# Mutating a minibinder against tubulin–tyrosine ligase

The target was tubulin–tyrosine ligase.

Target sequence: MLHFCLLYNRSWVLLDTNYNIYLFREGVLRTASESYNADDLDATLGHLTNHCLQLELSPNFGAYEEGNEMFYDEFNRYLWKKSFVTMETAIIPQIKEIIKKCLSIVKERICTSCLGYQSFQLFGFDFMLDDDLKIWLLEINGAPACAQKLLPDLARSLVQTAIDPIYPPSDPGGRGENWFNRIT

Starting binder: MRIFTLYERTENGPIPLAVFSIDDDDDDDDNEIIVEEVLRSYERIVEEQGENISYDVLTEEEFEEMIR

Co-folded model of the target and the binder:
Amino acid sequence: MLHFCLLYNRSWVLLDTNYNIYLFREGVLRTASESYNADDLDATLGHLTNHCLQLELSPNFGAYEEGNEMFYDEFNRYLWKKSFVTMETAIIPQIKEIIKKCLSIVKERICTSCLGYQSFQLFGFDFMLDDDLKIWLLEINGAPACAQKLLPDLARSLVQTAIDPIYPPSDPGGRGENWFNRIT
Amino acid sequence: MRIFTLYERTENGPIPLAVFSIDDDDDDDDNEIIVEEVLRSYERIVEEQGENISYDVLTEEEFEEMIR
């Protein structure tokens, strides 16, 4: 084989005052802008150190998903055809473990539980997914961009997770489902 | 960095109640939808919880000065 596909994944993570960690239900996948050759030793060594590698997943990747982006339902169809797995069975468990480890390492610097107020912070975690379905952390962003399709659900779910438990709204029924899942 | 601070006004100064922080990227309009939803919730809380509750959008330096 002369080409591998690498995928970029963006996941959104919420951290609250009690150091509970929440992972957003959806995420984004994008192809890397370059193909990479598995027989090329320099390319093999390089793909672990590059922040942005592009994959060719299909000719139509991004054509149906706003701004060259794929969401988990379409990617699950690809994963099932290729390997009989899904995001939930093969990818999300890896993502959860990396998020928990990274935030555990920095806990003393950013934990706010002793300050007497409720704080919450939104992160974007950027991962690379290789053709062996292994996840690699690339970057953690404190000002995460979000795909337009996901913004209403992300904003709603942030408030439902971080604010509403402390200050319950009088009429919560019109809001929709909370898409943050606690992972701690 | 912008720090969206819900606080109580007291005789001894403001006391923070809820704090949302986000690094600000001037080229990223997506954060404004998130910010609007947080601020809408803060406005509801101010209306429902009493006259001495307010919110403000602070820089990191301004927030550190508030909690000194």

All structures and changes in binding described here were predicted by computation, and none was checked by experiment.

## L17N, V19F and E37D

The binder mutant L17N/V19F/E37D ranked far lower than the starting design. Originally, L17 and V19 in the binder's second strand formed backbone hydrogen bonds with target Q118, and V19 also bonded to target F120 and lay against Y117. In the binder's first helix, E37 rested on target A155 and V159.

The mutant could not be placed reliably, so its contacts were unknown. Asparagine suits strands poorly and phenylalanine needs more room than valine, but no single cause could be established. The starting sequence remained the working design.

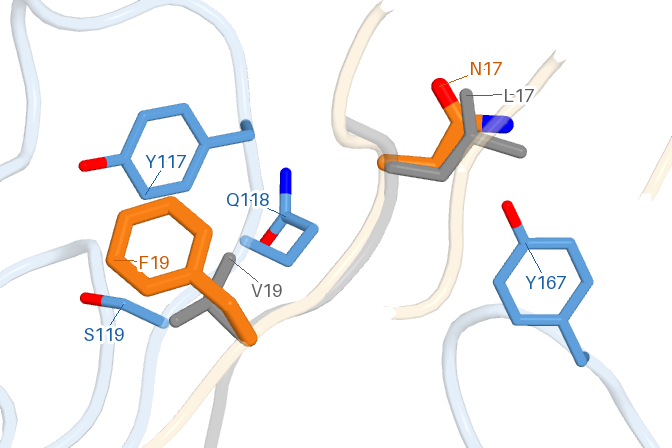
V19F and L17N are overlaid on the earlier pose near target Y117, Q118 and S119, with old side chains in gray, new ones in orange and target residues in blue. The close-ups each come from a single predicted structure, whose polar contacts are dashed; the text goes by what most predictions agree on, which may be fewer bonds.

## S21I and D28F

Combining S21I with D28F was predicted to strengthen binding. In the second strand, I21 kept the serine's backbone hydrogen bond to target F120 and added contact with Q121. In the following loop, D28 had touched target A145, whereas F28 found no lasting partner. Binder I22 and V38 also gained contacts, with target A143 and F120 respectively.

Isoleucine favors strands and offers more nonpolar surface than serine, making S21I the likelier contributor, although it was not tested alone. Both mutations entered the working design.

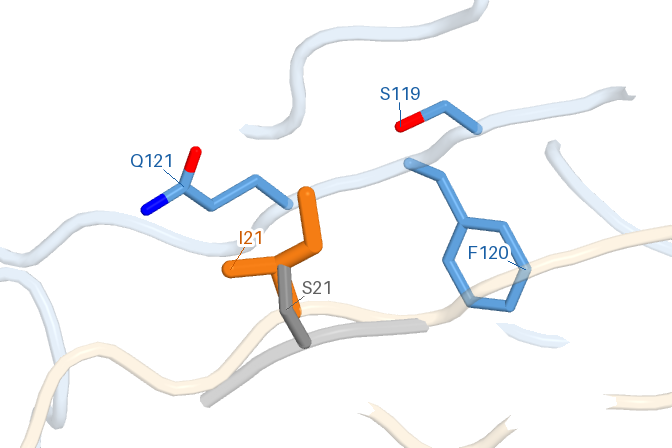
S21I is shown beside target S119, F120 and Q121.

## L6F, I22V and R44E

With L6F, I22V and R44E, the design came out far behind in the prediction. Binder L6, in the first strand, had leaned on target Y167, and I22, in the second, on A143. The helical R44 had formed a salt bridge with target D164, hydrogen-bonded to the Y167 backbone and rested against P169.

No dependable model of the complex emerged. Reversing the charge beside D164 was a plausible liability, even with the positive target R175 nearby, but its effect could not be separated from the others. None was kept.

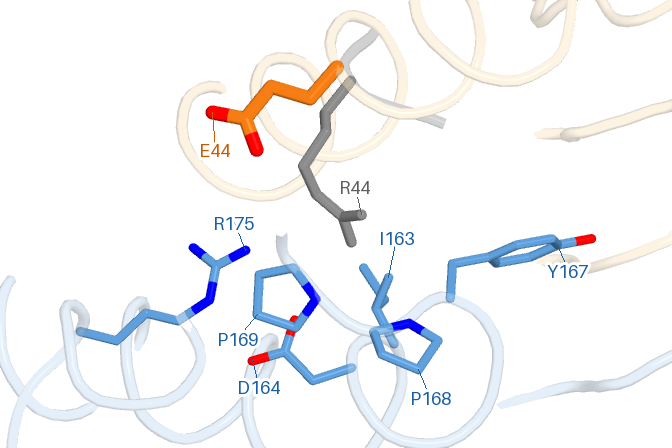
R44E is shown with target D164, Y167, P169 and R175.

## V38L and S41D

The pair V38L and S41D, both in the first helix, was computed to be strongly unfavorable. The longer L38 touched target I163 instead of F120. Binder position 41 shifted from target I163 to V159, and its new carboxylate formed a salt bridge with R175 but sat close to the negative D164. Binder R44 lost its own bridge to D164.

A new salt bridge thus did not guarantee a gain, perhaps because the charge lay between a nonpolar patch and another acid. The working design stayed unchanged.

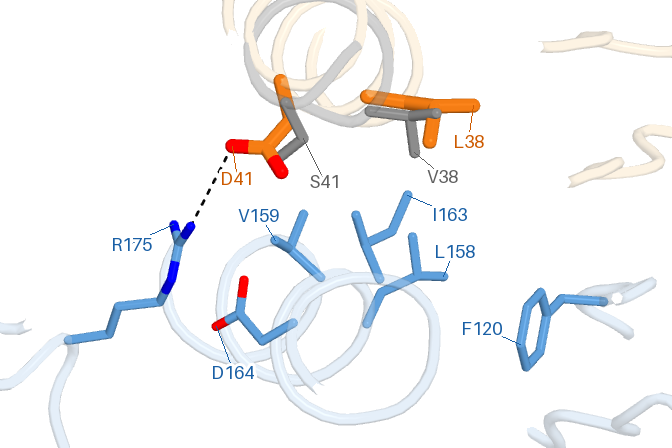
S41D and V38L are shown among target F120, V159, I163, D164 and R175.

## V19Y and I33V

Introducing V19Y and I33V was predicted to weaken binding greatly. Binder Y19 retained the valine's contact with target S119 and its backbone bond to F120, but lost Y117 and the bond to Q118. Binder P16 and L17 also let go of those two residues. In the helix, V33 touched target L151 just as isoleucine had.

As with V19F, an aromatic residue here accompanied a large drop, suggesting that a bulky ring disturbed the strand pairing. The mutant was discarded.

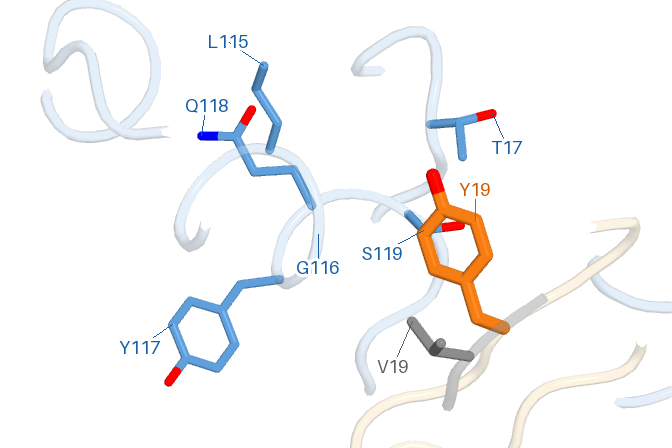
V19Y is shown near target Y117, Q118 and S119.

## I22V, S41D and E48M

The mutant carrying I22V, S41D and E48M ranked far below the working design. Binder V22 preserved the contact with target A143. D41 again traded target I163 for V159 and lay near both R175 and D164. Further along the helix, E48 had hydrogen-bonded to target S170, whereas methionine only grazed P168 and S170.

The repeated drop with S41D added to the suspicion against that aspartate, though the lost hydrogen bond may also have mattered. Nothing was carried forward.

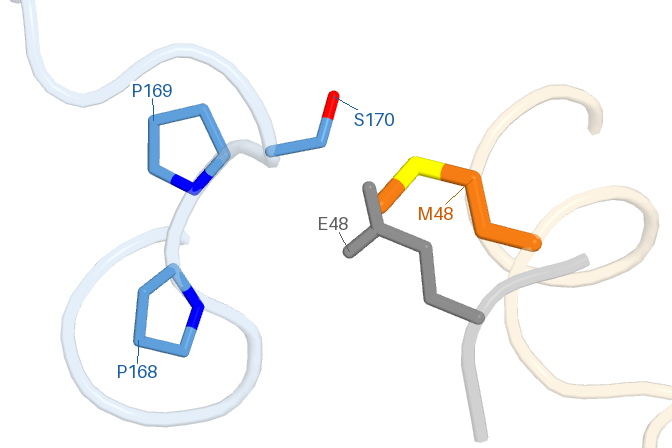
E48M is shown beside target P168, P169 and S170.

## I21T and E37L

Together, I21T and E37L were computed to be highly unfavorable. Binder I21 had paired with the target F120 backbone and touched Q121, while E37 had lain across target A155 and V159.

The mutant's position on the target was too uncertain to assign contacts. Threonine keeps isoleucine's branching but is smaller and more polar, so it may have covered Q121 less well. Neither mutation was retained.

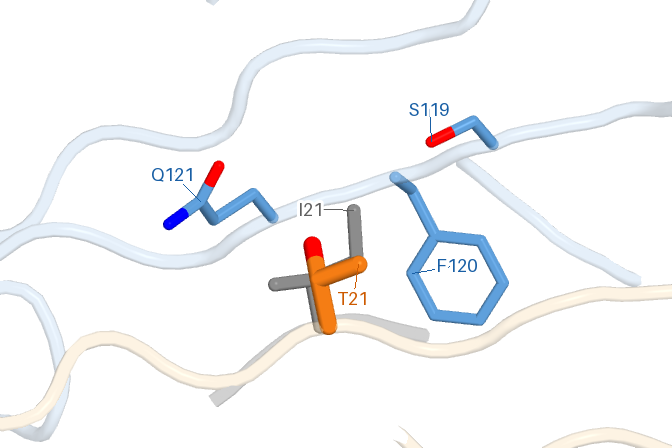
I21T is overlaid on the earlier pose beside target S119, F120 and Q121.

## N31A and I45V

N31A with I45V, both in the first helix, came out behind in the prediction. Binder position 31 only brushed target A143 and P144, before and after, and V45 still met target Y167. Binder S41 and Y42 even gained contacts with target V159 and I163.

The contacts did not explain the decline, although the shorter valine may have covered the Y167 ring less fully. The working design stood.

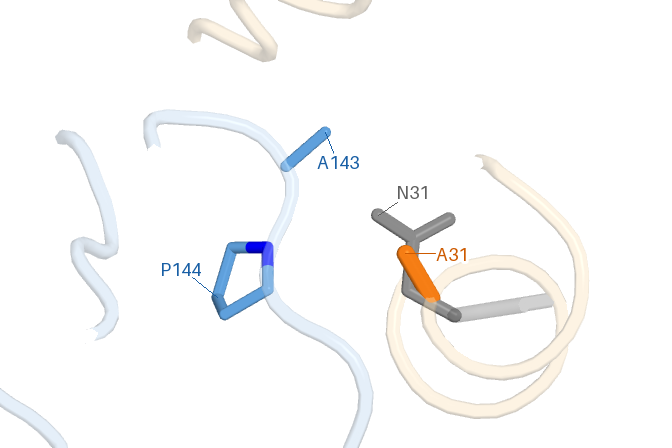
N31A is shown near target A143 and P144.

## D23N and E48K

The mutations D23N and E48K were predicted to weaken binding. In the binder loop, N23 reproduced the aspartate's contact and backbone bond with target G142. K48 lost the glutamate's hydrogen bond to target S170 and only skimmed that residue and P168.

Since position 23 looked unchanged, the missing bond was the more apparent explanation: unlike glutamate, a lysine side chain cannot accept a hydrogen bond. Both mutations were dropped.

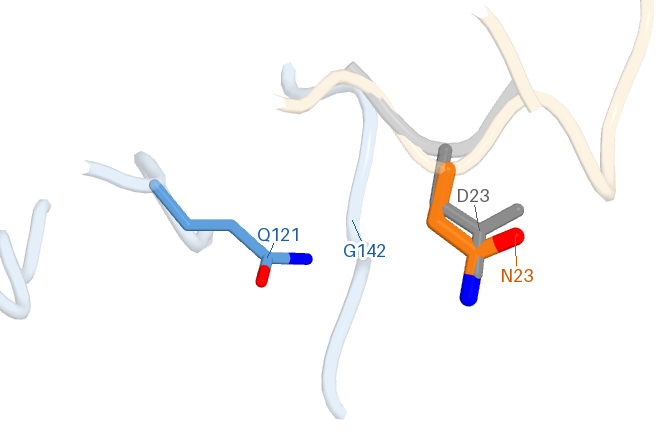
D23N is shown beside target Q121 and G142.

## A18V and F20G

The second-strand mutant A18V/F20G ranked higher than the working design. Binder A18 had hardly reached target Y117 and Q118, but valine nestled against F120, I166 and Y167. Binder F20 had contacted target F120 and L158, while glycine left only a faint touch on F120. Binder I21 gained a backbone hydrogen bond to target L122, although V19 and I22 lost their contacts with S119 and A143.

Alternate strand residues point the same way, so bulk was redistributed along one face. Removing the ring may have let the strand settle closer while valine filled a hydrophobic recess. The two were adopted together, with their separate contributions unknown.

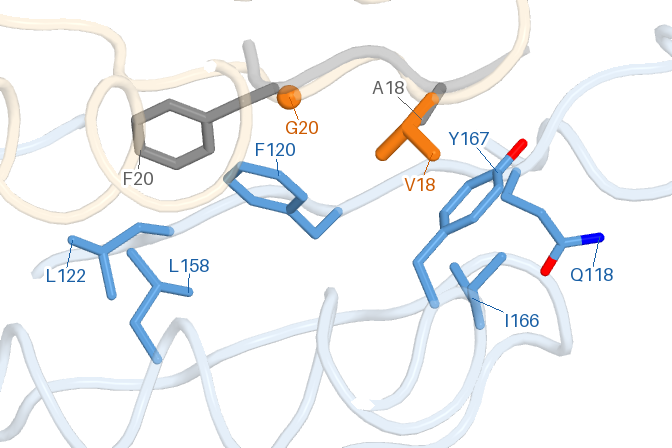
A18V and F20G are shown with target F120, L122, L158, I166 and Y167.

## L6M and E48I

Substituting L6M and E48I put the design far behind in the prediction. Binder M6 still touched target Y167, but I48 had no persistent contact in place of the hydrogen bond to S170. Binder V18 also lost target I166.

Methionine, lysine and isoleucine at position 48 had each lost the S170 bond in a lower-ranked mutant, which argued for glutamate, although other mutations were always present. This pair was set aside.

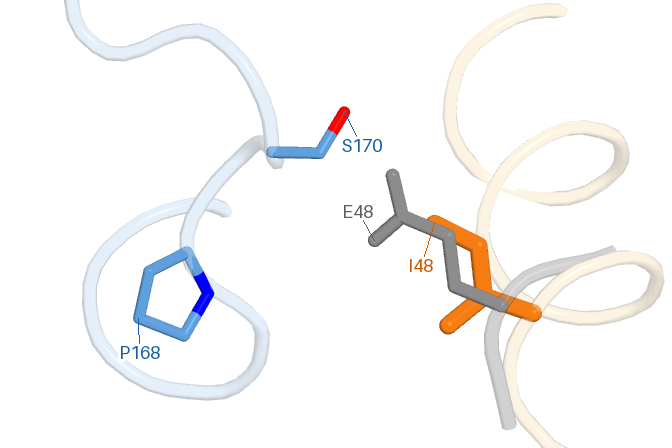
E48I is shown near target P168 and S170.

## N31A, E37N and N52S

The combination of N31A, E37N and N52S left predicted binding about the same. Binder A31 gained a contact with target P144, while the shorter N37 kept A155 but no longer reached V159. Binder loop position 52 had no regular partner as either asparagine or serine.

Small gains and losses may have canceled. The tolerance of N31A here also pointed tentatively to I45V as the cause of the earlier decline. The working design was not replaced.

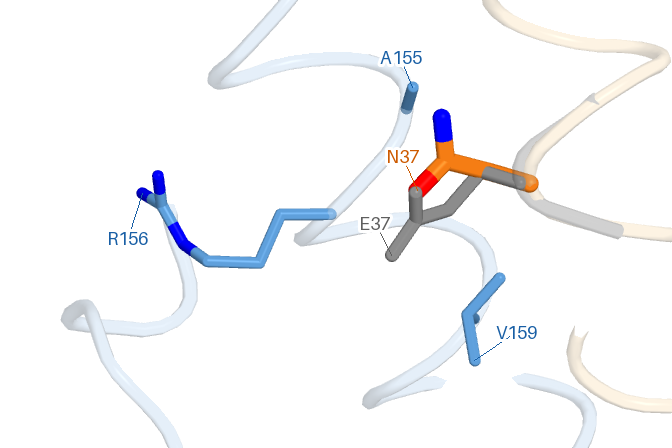
E37N is shown beside target A155, R156 and V159.

## V38P and Y42D

A mutant with V38P and Y42D ranked much lower. These residues in the binder's first helix had rested on target F120 and I163, respectively.

The prediction did not settle on a trustworthy arrangement. Proline interrupts helical hydrogen bonding, and aspartate would bring charge to a nonpolar surface, so either could have been responsible. Neither was kept.

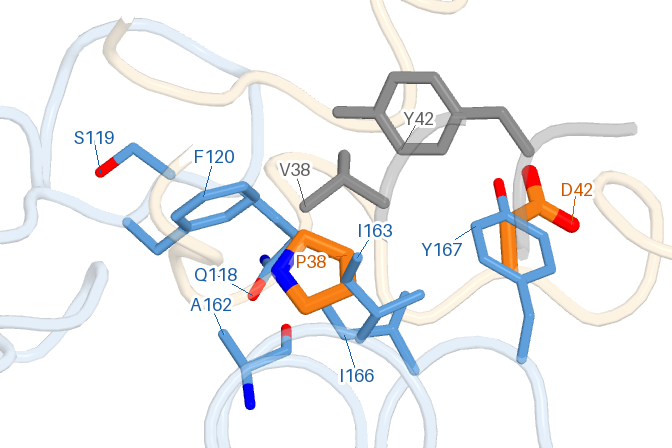
V38P and Y42D are overlaid on the earlier pose near target F120, I163, I166 and Y167.

## L17K, D23F and F28D

The set L17K, D23F and F28D was computed to be favorable. Binder K17 kept the backbone bond to target Q118, which did not involve the side chain. D23 had bonded to the backbone of target G142 and A143; F23 instead bonded to the L122 backbone and lay against Q121, F123 and N141. F28D restored the starting residue and gave up a contact that F28 had by then formed with target A143.

Binder I21 lost target Q121, but I34 gained L122 and E48 added a bond to the S170 backbone. The ring at position 23 probably helped by extending the strand pairing and covering more surface. This mutant became the working design.

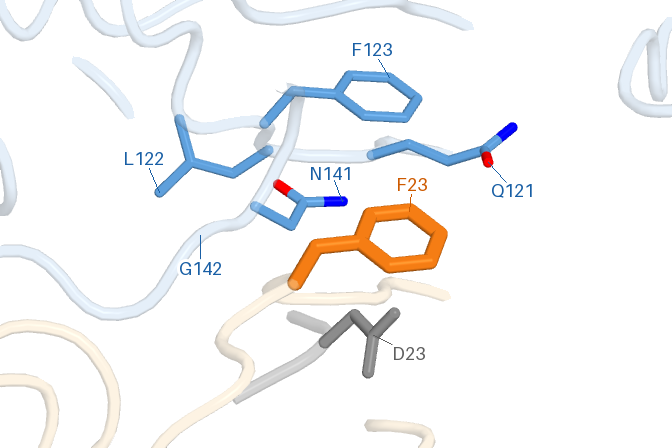
D23F is shown among target Q121, L122, F123, N141 and G142.

## F23M and E37L

F23M together with E37L was predicted to weaken binding. Binder M23 formed backbone bonds with target L122 and G142 but lost the ring's contacts with Q121, F123 and N141. L37 kept target A155 and lost V159. Binder I21 regained Q121, while E48 lost its bond to the S170 backbone.

Flexible methionine seemed a poor substitute for a flat ring, though E37L had also appeared in an earlier unfavorable mutant and may have contributed. Neither was adopted.

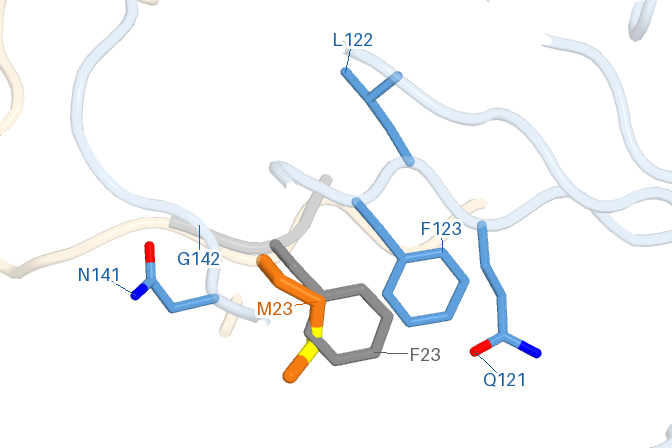
F23M is shown among target Q121, L122, F123, N141 and G142.

## The final design

The best design overall carried L17K, A18V, F20G, S21I and D23F. It ranked far higher than the start, and its interface was predicted with confidence.

Final binder: MRIFTLYERTENGPIPKVVGIIFDDDDDDDNEIIVEEVLRSYERIVEEQGENISYDVLTEEEFEEMIR

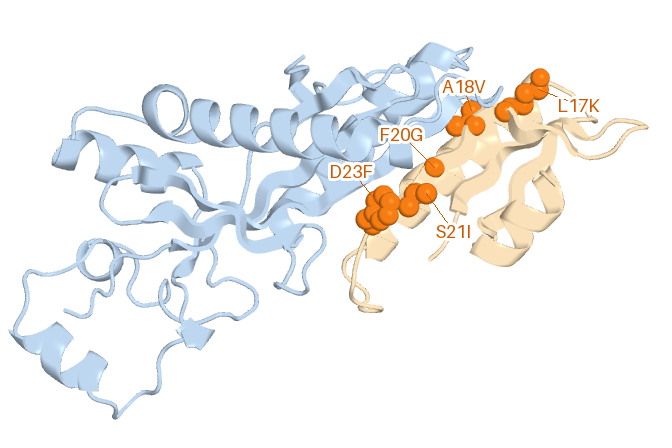
The whole final complex is shown with the target in pale blue, the binder in pale orange and the side chains that differ from the start as orange spheres.

## What the target wants from a binder

The predictions favored a binder strand paired with the backbone of target Q118, F120 and L122. Along it, they preferred valine at 18 together with glycine at 20, compact valine at 19, isoleucine at 21 and an aromatic ring at 23 against target Q121, F123 and N141. Position 17 bonded through its backbone and accepted lysine.

In the binder helix, they favored hydrophobic I33, I34, V38, Y42 and I45 over target L151, L154, F120, I163 and Y167, with E37 reaching V159 and a small, neutral S41. The polar anchors were binder D30 at target Q148, R44 at D164 and E48 at S170.

The changes to avoid were aromatics at 19, acids at 41, 42 or 44, proline within the helix and loss of the glutamate at 48. Because mutations always came in groups, these preferences remain inferences from the predictions.